Scientist: The target is a dinitrogenase iron-molybdenum cofactor biosynthesis domain-containing protein from Eubacteriales, and the site is a mostly helical patch.

Target sequence: MKVAVSAAGQDLDGPVDSRFGRCGYFIAVEQDTDQWEVIPNSSNASGEGAGIKTSQMLVNLGIKAVLTGNVGPKAMATLQAAGVKVYLGAGGTVRESLERYRRGELTPAQEPSVGQHHGQGKGASI

Starting 66-residue minibinder: ETMAERFLRVGHEWLRDSPRKLRRFDEFYEIALRKYGDPDTAAMKLFLAFMLYGFDDEEKVNKFLQ

Colleague: These structures and outcomes are computed, so experiments might show something different. Each trial alters the reference, the best binder so far, and only improvements carry forward.

Scientist: How would binding shift if the binder took on p.Phe47Ile/p.Met51Ile?

Colleague: It would likely weaken greatly, with no reliable pose. In binder helix 3, Phe47 rests on target Ala77 and Thr78, while Met51 meets target Ile52 and Lys74. Shorter, branched isoleucines may lack their reach.

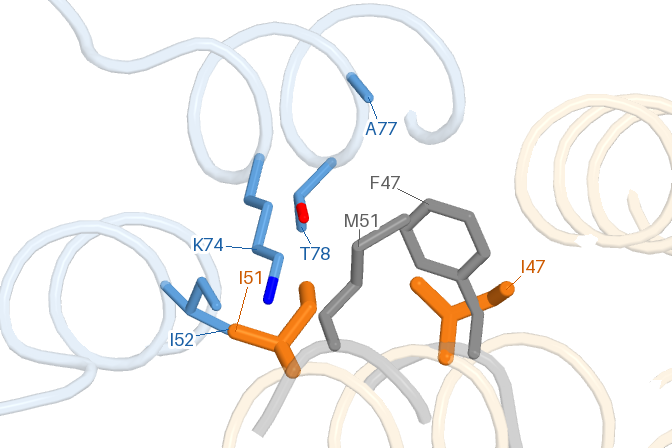
The p.Phe47Ile/p.Met51Ile substitutions overlaid on the reference pose, old side chains gray and new orange, with target Ile52, Lys74, Ala77 and Thr78 blue. These views use one predicted model apiece and draw its polar contacts as dashes; only those that persist from model to model count as bonds in the text.

Scientist: Is p.Val10Trp/p.Trp14Thr/p.Phe47Met/p.Leu52Asn predicted to strengthen or weaken binding?

Colleague: To weaken it sharply, leaving no dependable complex. Binder Trp14 ordinarily covers target Pro73, Lys74 and Ala77, and binder Leu52 meets target Ile52 and Lys53. Polar replacements may sacrifice that packing, though four substitutions share the blame.

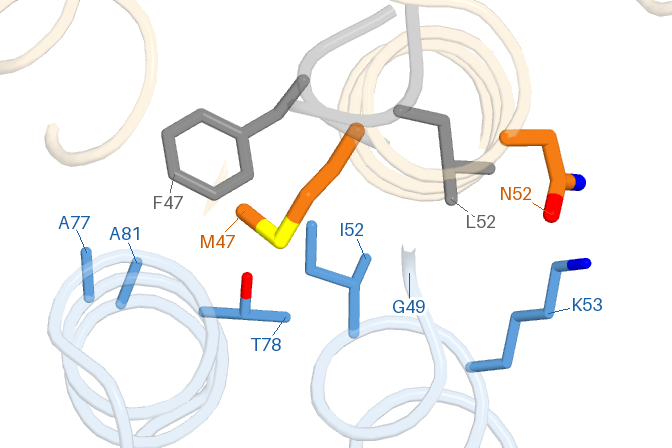
Overlay of p.Phe47Met/p.Leu52Asn near target Ile52, Lys53, Ala77 and Thr78.

Scientist: Can you tell me whether p.Arg6Met/p.Phe7Leu improves or worsens binding?

Colleague: It worsens predicted binding greatly, and placement becomes uncertain. In binder helix 1, Arg6 hydrogen-bonds to target Ala81's backbone, and Phe7 covers target Ala81 and Ala82. Methionine's side chain cannot donate that bond, and leucine offers less surface.

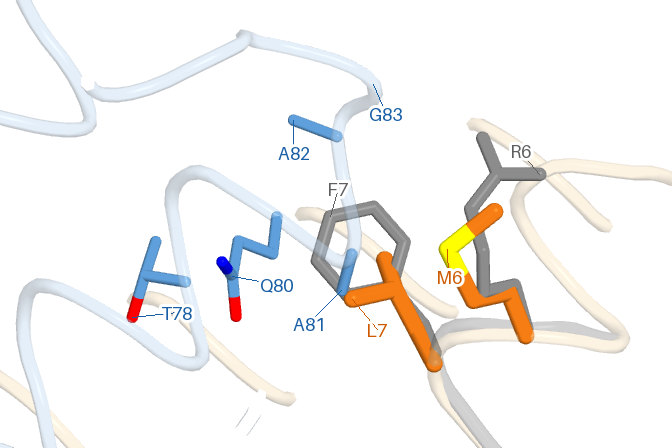
Overlay of p.Arg6Met/p.Phe7Leu near target Ala81 and Ala82.

Scientist: How would binding shift with p.Leu48Ile/p.Glu59Arg?

Colleague: It would probably strengthen, making this the reference. In helix 3, binder Leu48 packs against only target Gln56, whereas isoleucine also reaches target Ile52 and Thr78. Binder Leu52 gains target Gly49, and binder Glu13 gains target Val114. Binder residue 59 makes no lasting contact either way, so isoleucine's shape is the likelier cause, though it isn't tested alone.

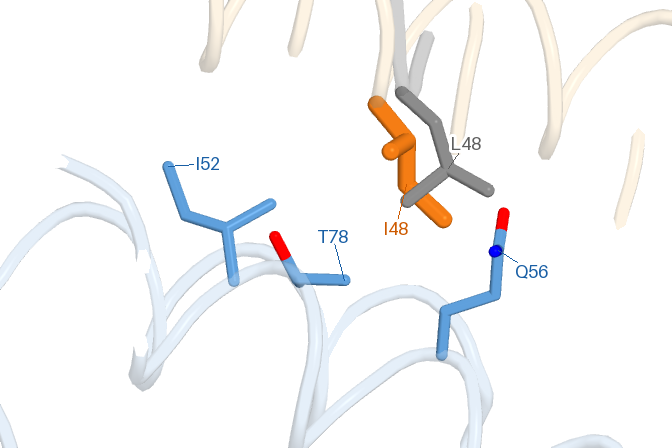
The p.Leu48Ile substitution beside target Ile52, Gln56 and Thr78.

Scientist: Is p.Arg6Leu/p.Ile48Ala predicted to strengthen or weaken binding?

Colleague: To weaken it severely, without a trustworthy pose. Leucine cannot keep the hydrogen bond to target Ala81, and alanine is probably too small to span target Ile52, Gln56 and Thr78.

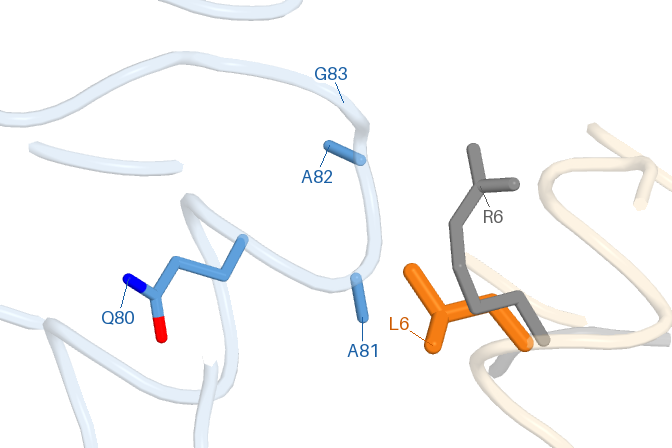
Overlay of p.Arg6Leu near target Gln80 and Ala81.

Scientist: Does p.Arg6Tyr/p.Trp14Gln/p.Phe47His/p.Phe64Ser improve or worsen binding?

Colleague: The prediction is far worse, with no clear docking. Binder Phe64 only grazes target Gln56, so losing the binder's Arg6 bond and its Trp14 and Phe47 packing probably matters more.

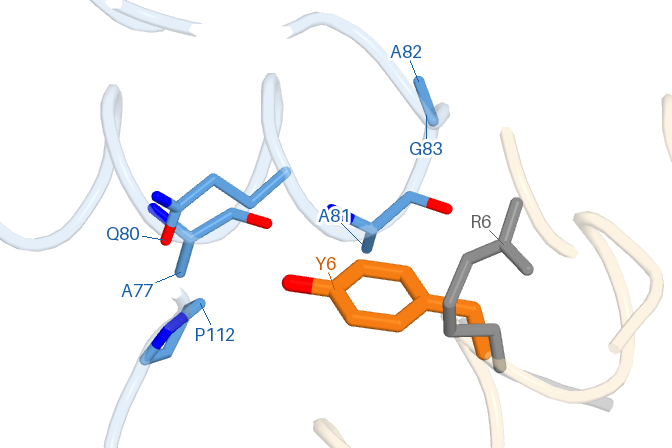
Overlay of p.Arg6Tyr near target Gln80, Ala81 and Ala82.

Scientist: What would p.Lys45Gln/p.Val61Phe do to binding?

Colleague: Probably strengthen it, and both substitutions join the reference. Binder residue 45, in helix 3, brushes target Gln56 before and after, while residue 61, in helix 4, has no stable target contact. The contacts don't explain the gain.

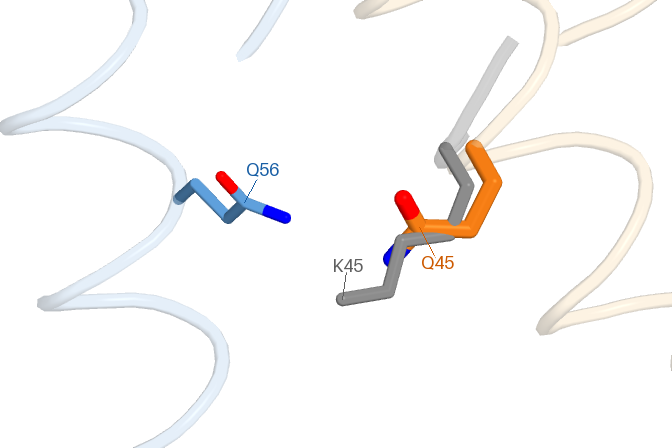
The p.Lys45Gln substitution beside target Gln56.

Scientist: Is p.Phe7His/p.Leu52Asp expected to strengthen or weaken binding?

Colleague: To weaken it greatly, leaving the pose unresolved. Aspartate puts a charge where binder Leu52 nestles against target Gly49, Ile52 and Lys53, and histidine brings polarity to target Ala81 and Ala82. Both patches may prefer nonpolar partners.

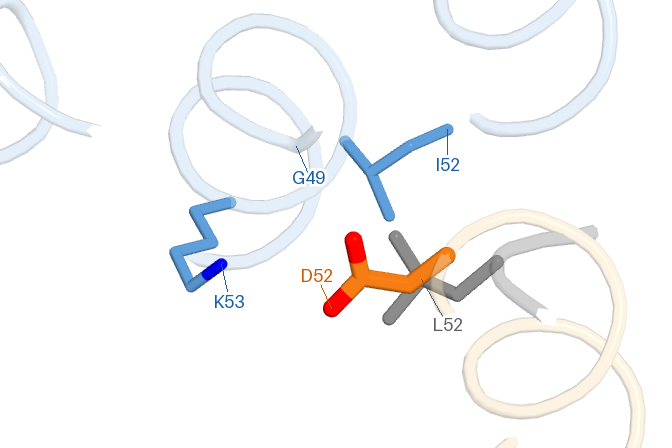
The p.Leu52Asp substitution beside target Gly49, Ile52 and Lys53.

Scientist: Can you tell me whether p.Met3Phe/p.Trp14Phe/p.Phe47Val/p.Leu52Ile helps or hurts?

Colleague: It hurts predicted binding badly, and no convincing pose emerges. All four original residues touch the target, binder Met3 at target Ala82. Their replacements remain hydrophobic, suggesting that size and shape matter too.

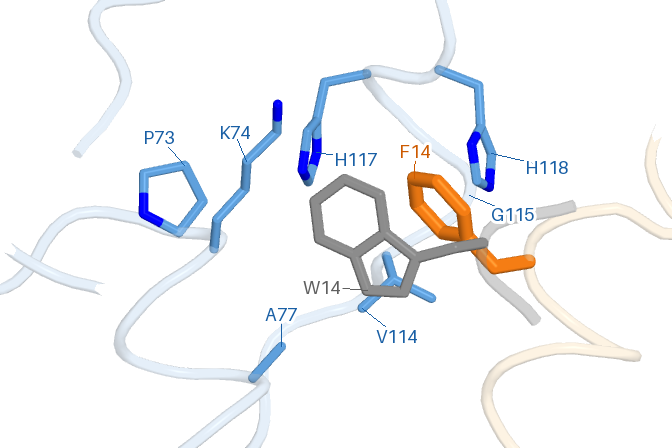
Overlay of p.Trp14Phe near target Pro73, Lys74 and Ala77.

Scientist: How would binding shift with p.Val10Ala/p.Asp17Asn?

Colleague: It would probably not shift, so the reference stays. Binder Val10 skims target Ala77 and Ala81, and alanine skims just the latter. Binder loop residue 17 has no steady target partner in either form, so little seems at stake.

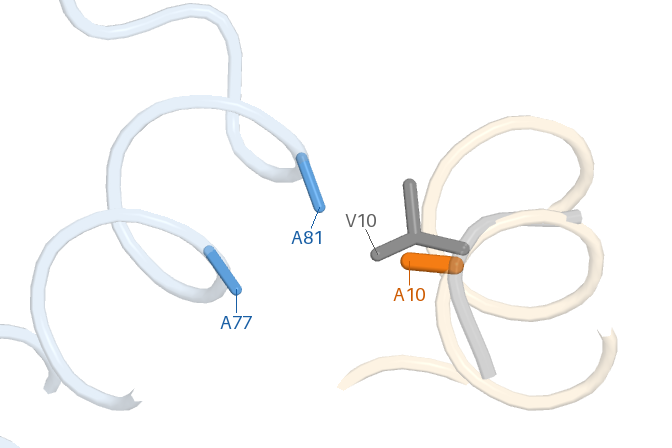
The p.Val10Ala substitution beside target Ala77 and Ala81.

Scientist: Is p.Val10Ile/p.Asp17Ser/p.Ile48His/p.Met51Glu predicted to strengthen or weaken binding?

Colleague: To weaken it sharply, with no reliable placement. Binder Ile48 and Met51 both lean on target Ile52, whose hydrocarbon side chain probably suits histidine and charged glutamate poorly.

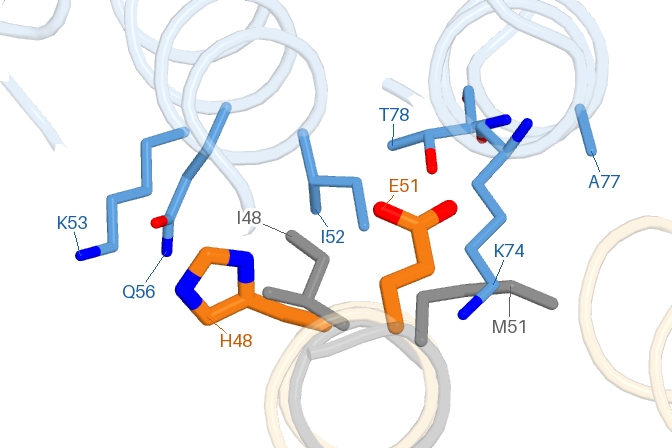
Overlay of p.Ile48His/p.Met51Glu near target Ile52, Gln56 and Lys74.

Scientist: Does p.Glu13Trp/p.Trp14His/p.Leu15Ser/p.Gln45His improve or worsen binding?

Colleague: It greatly worsens modelled binding. Binder Trp13 spreads over target Val114 through His117, where glutamate only grazes Val114, but binder His14 loses tryptophan's hold on target Lys74 and Ala77. Contacts at binder positions 15 and 45 are unchanged. The added surface apparently cannot offset the other changes.

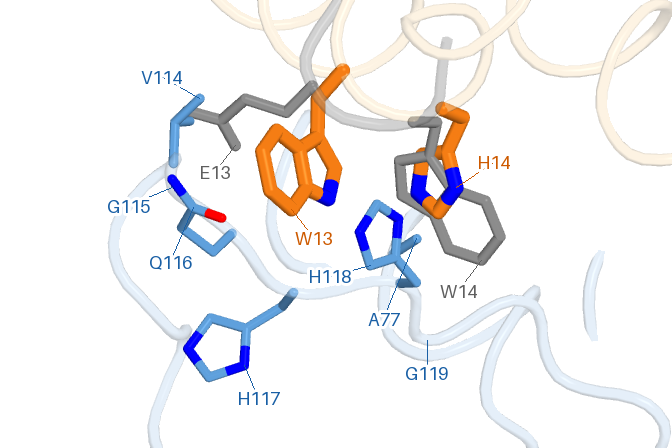
The p.Glu13Trp/p.Trp14His substitutions beside target Ala77 and Val114 through Gly119.

Scientist: How would binding respond to p.Leu15Thr/p.Ile48Tyr?

Colleague: It would likely weaken. Binder Tyr48 keeps target Gln56 and Thr78 but misses Ile52, while binder residue 15 stays off the interface. Binder Met3 loses target Ala82 as binder Trp14 gains target Pro73, suggesting that the bulky ring shifts the fit.

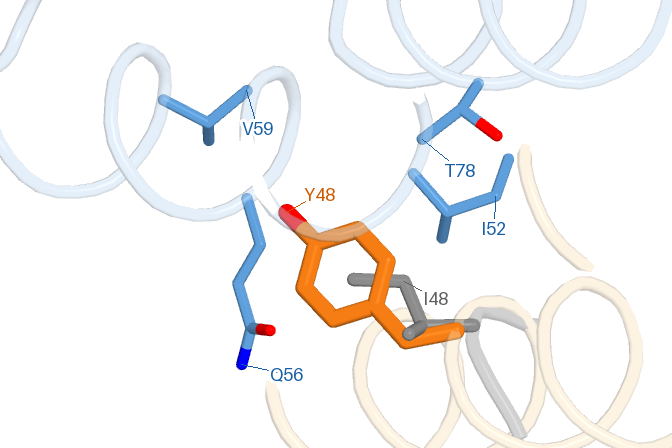
The p.Ile48Tyr substitution beside target Ile52, Gln56, Val59 and Thr78.

Scientist: Is p.Met3Leu/p.Glu13Thr/p.Trp14Gln/p.Ile48His predicted to strengthen or weaken binding?

Colleague: To weaken it severely, without a settled pose. Polar replacements for binder Trp14 and Ile48 plausibly undermine packing around target Lys74 and Ile52, though neither effect is isolated.

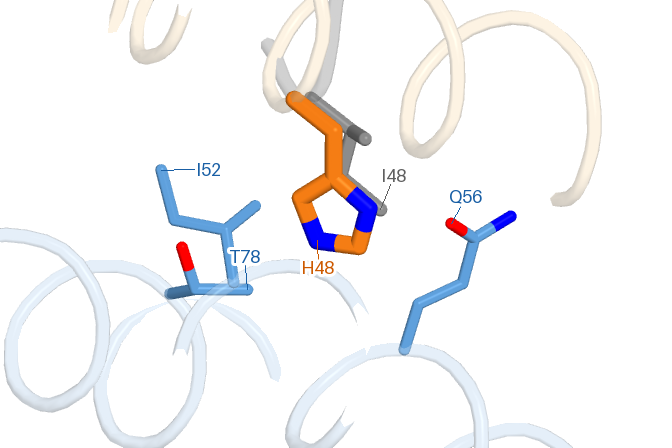
The p.Ile48His substitution beside target Ile52, Gln56 and Thr78.

Scientist: Can you tell me whether p.Val10Ala/p.Ser18Asp/p.Ala49Tyr/p.Phe55Asp improves or worsens binding?

Colleague: It improves predicted binding and becomes the reference. Binder Ala10 only brushes target Ala81, as in the earlier neutral trial. Binder loop positions 18 and 55 and helix 3 position 49 make no lasting target contact before or after, so the gain is unexplained.

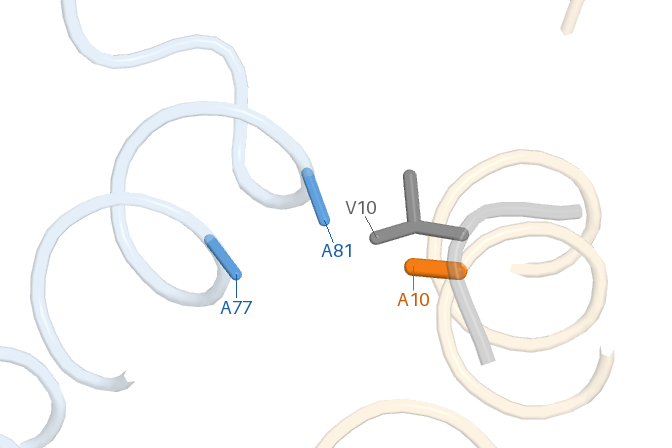
The p.Val10Ala substitution beside target Ala77 and Ala81.

Scientist: How would binding shift with p.Gln45Asn/p.Met51Arg?

Colleague: It would likely weaken greatly. Binder Gln45 now hydrogen-bonds to target Gln56, as does asparagine. Binder Arg51 still touches target Lys74 but loses Met51's backbone hydrogen bond to it and the packing against target Ile52. Binder Trp14 and Leu52 also lose target Lys74 and Lys53, respectively. A positive charge probably fits poorly between an isoleucine and a lysine.

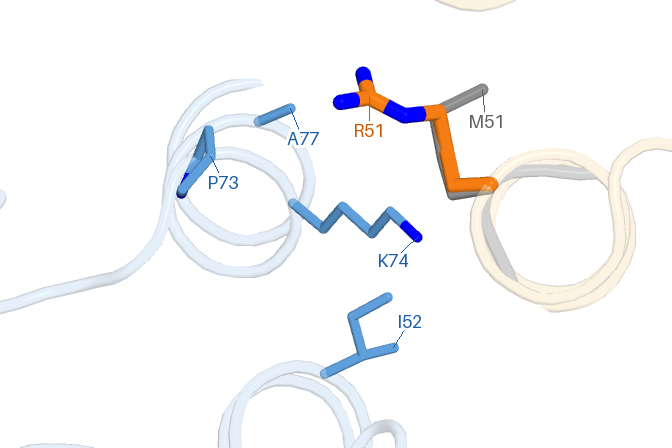
The p.Met51Arg substitution near target Ile52 and Lys74, with the reference overlaid on the variant's pose.

Scientist: Is p.Asp18Ser/p.Ile48Leu/p.Tyr49Glu/p.Leu65Ile predicted to strengthen or weaken binding?

Colleague: To weaken it sharply. Binder Leu48 keeps target Gln56 but gives up Ile52 and Thr78, and binder Met51 also loses target Ile52. The other substituted positions lack steady target contacts, which points toward position 48 without excluding indirect effects.

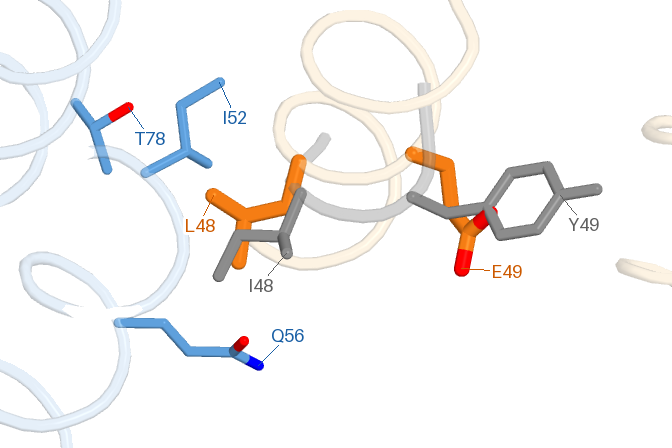
The p.Ile48Leu/p.Tyr49Glu substitutions with target Ile52, Gln56 and Thr78.

Scientist: Does p.Asp18Ser/p.Leu22Gln/p.Gln45Lys/p.Ile48Leu improve or worsen binding?

Colleague: It greatly worsens predicted binding. Binder Leu48 again reaches only target Gln56, and binder Lys45 loses glutamine's hydrogen bond to that residue. Both losses may contribute, while binder positions 18 and 22 stay off the interface.

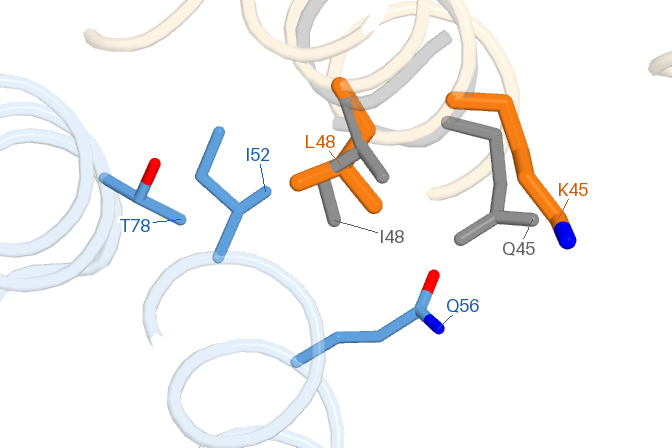
The p.Gln45Lys/p.Ile48Leu substitutions beside target Ile52, Gln56 and Thr78.

Scientist: Which design is best overall?

Colleague: The one carrying p.Val10Ala/p.Ser18Asp/p.Lys45Gln/p.Leu48Ile/p.Ala49Tyr/p.Phe55Asp/p.Glu59Arg/p.Val61Phe. It is predicted to bind far better than the start, with a confidently modelled interface.

Its sequence: ETMAERFLRAGHEWLRDDPRKLRRFDEFYEIALRKYGDPDTAAMQLFIYFMLYGDDDERKFNKFLQ

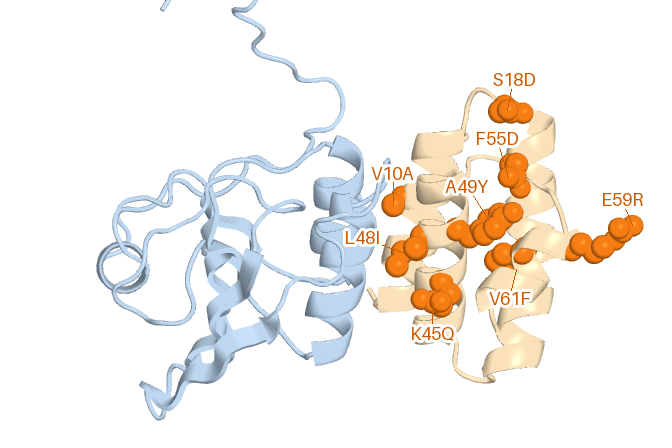
The final complex, target pale blue and binder pale orange, with side chains that differ from the start as orange spheres.

Scientist: What does this target want from a binder?

Colleague: The predictions favor a closely fitted, mostly hydrophobic face on binder helices 1 and 3. On helix 1, that means Met3 and aromatic Phe7 at target Ala82, Arg6 donating a hydrogen bond to target Ala81's backbone, and Trp14's broad ring against target Lys74.

On helix 3, they favor branched Ile48 bridging target Ile52, Gln56 and Thr78, aromatic Phe47 over target Ala77 and Thr78, and nonpolar Met51 and Leu52 around target Ile52. Binder Met44 touches target Val59, and polar Gln45 hydrogen-bonds to target Gln56.

Substitutions come in groups, so individual roles are inferred. Still, the predictions disfavor replacing binder Arg6 or Phe7, shrinking Trp14 or Phe47, putting polar or charged side chains at 48, 51 or 52, and even exchanging Ile48 for leucine.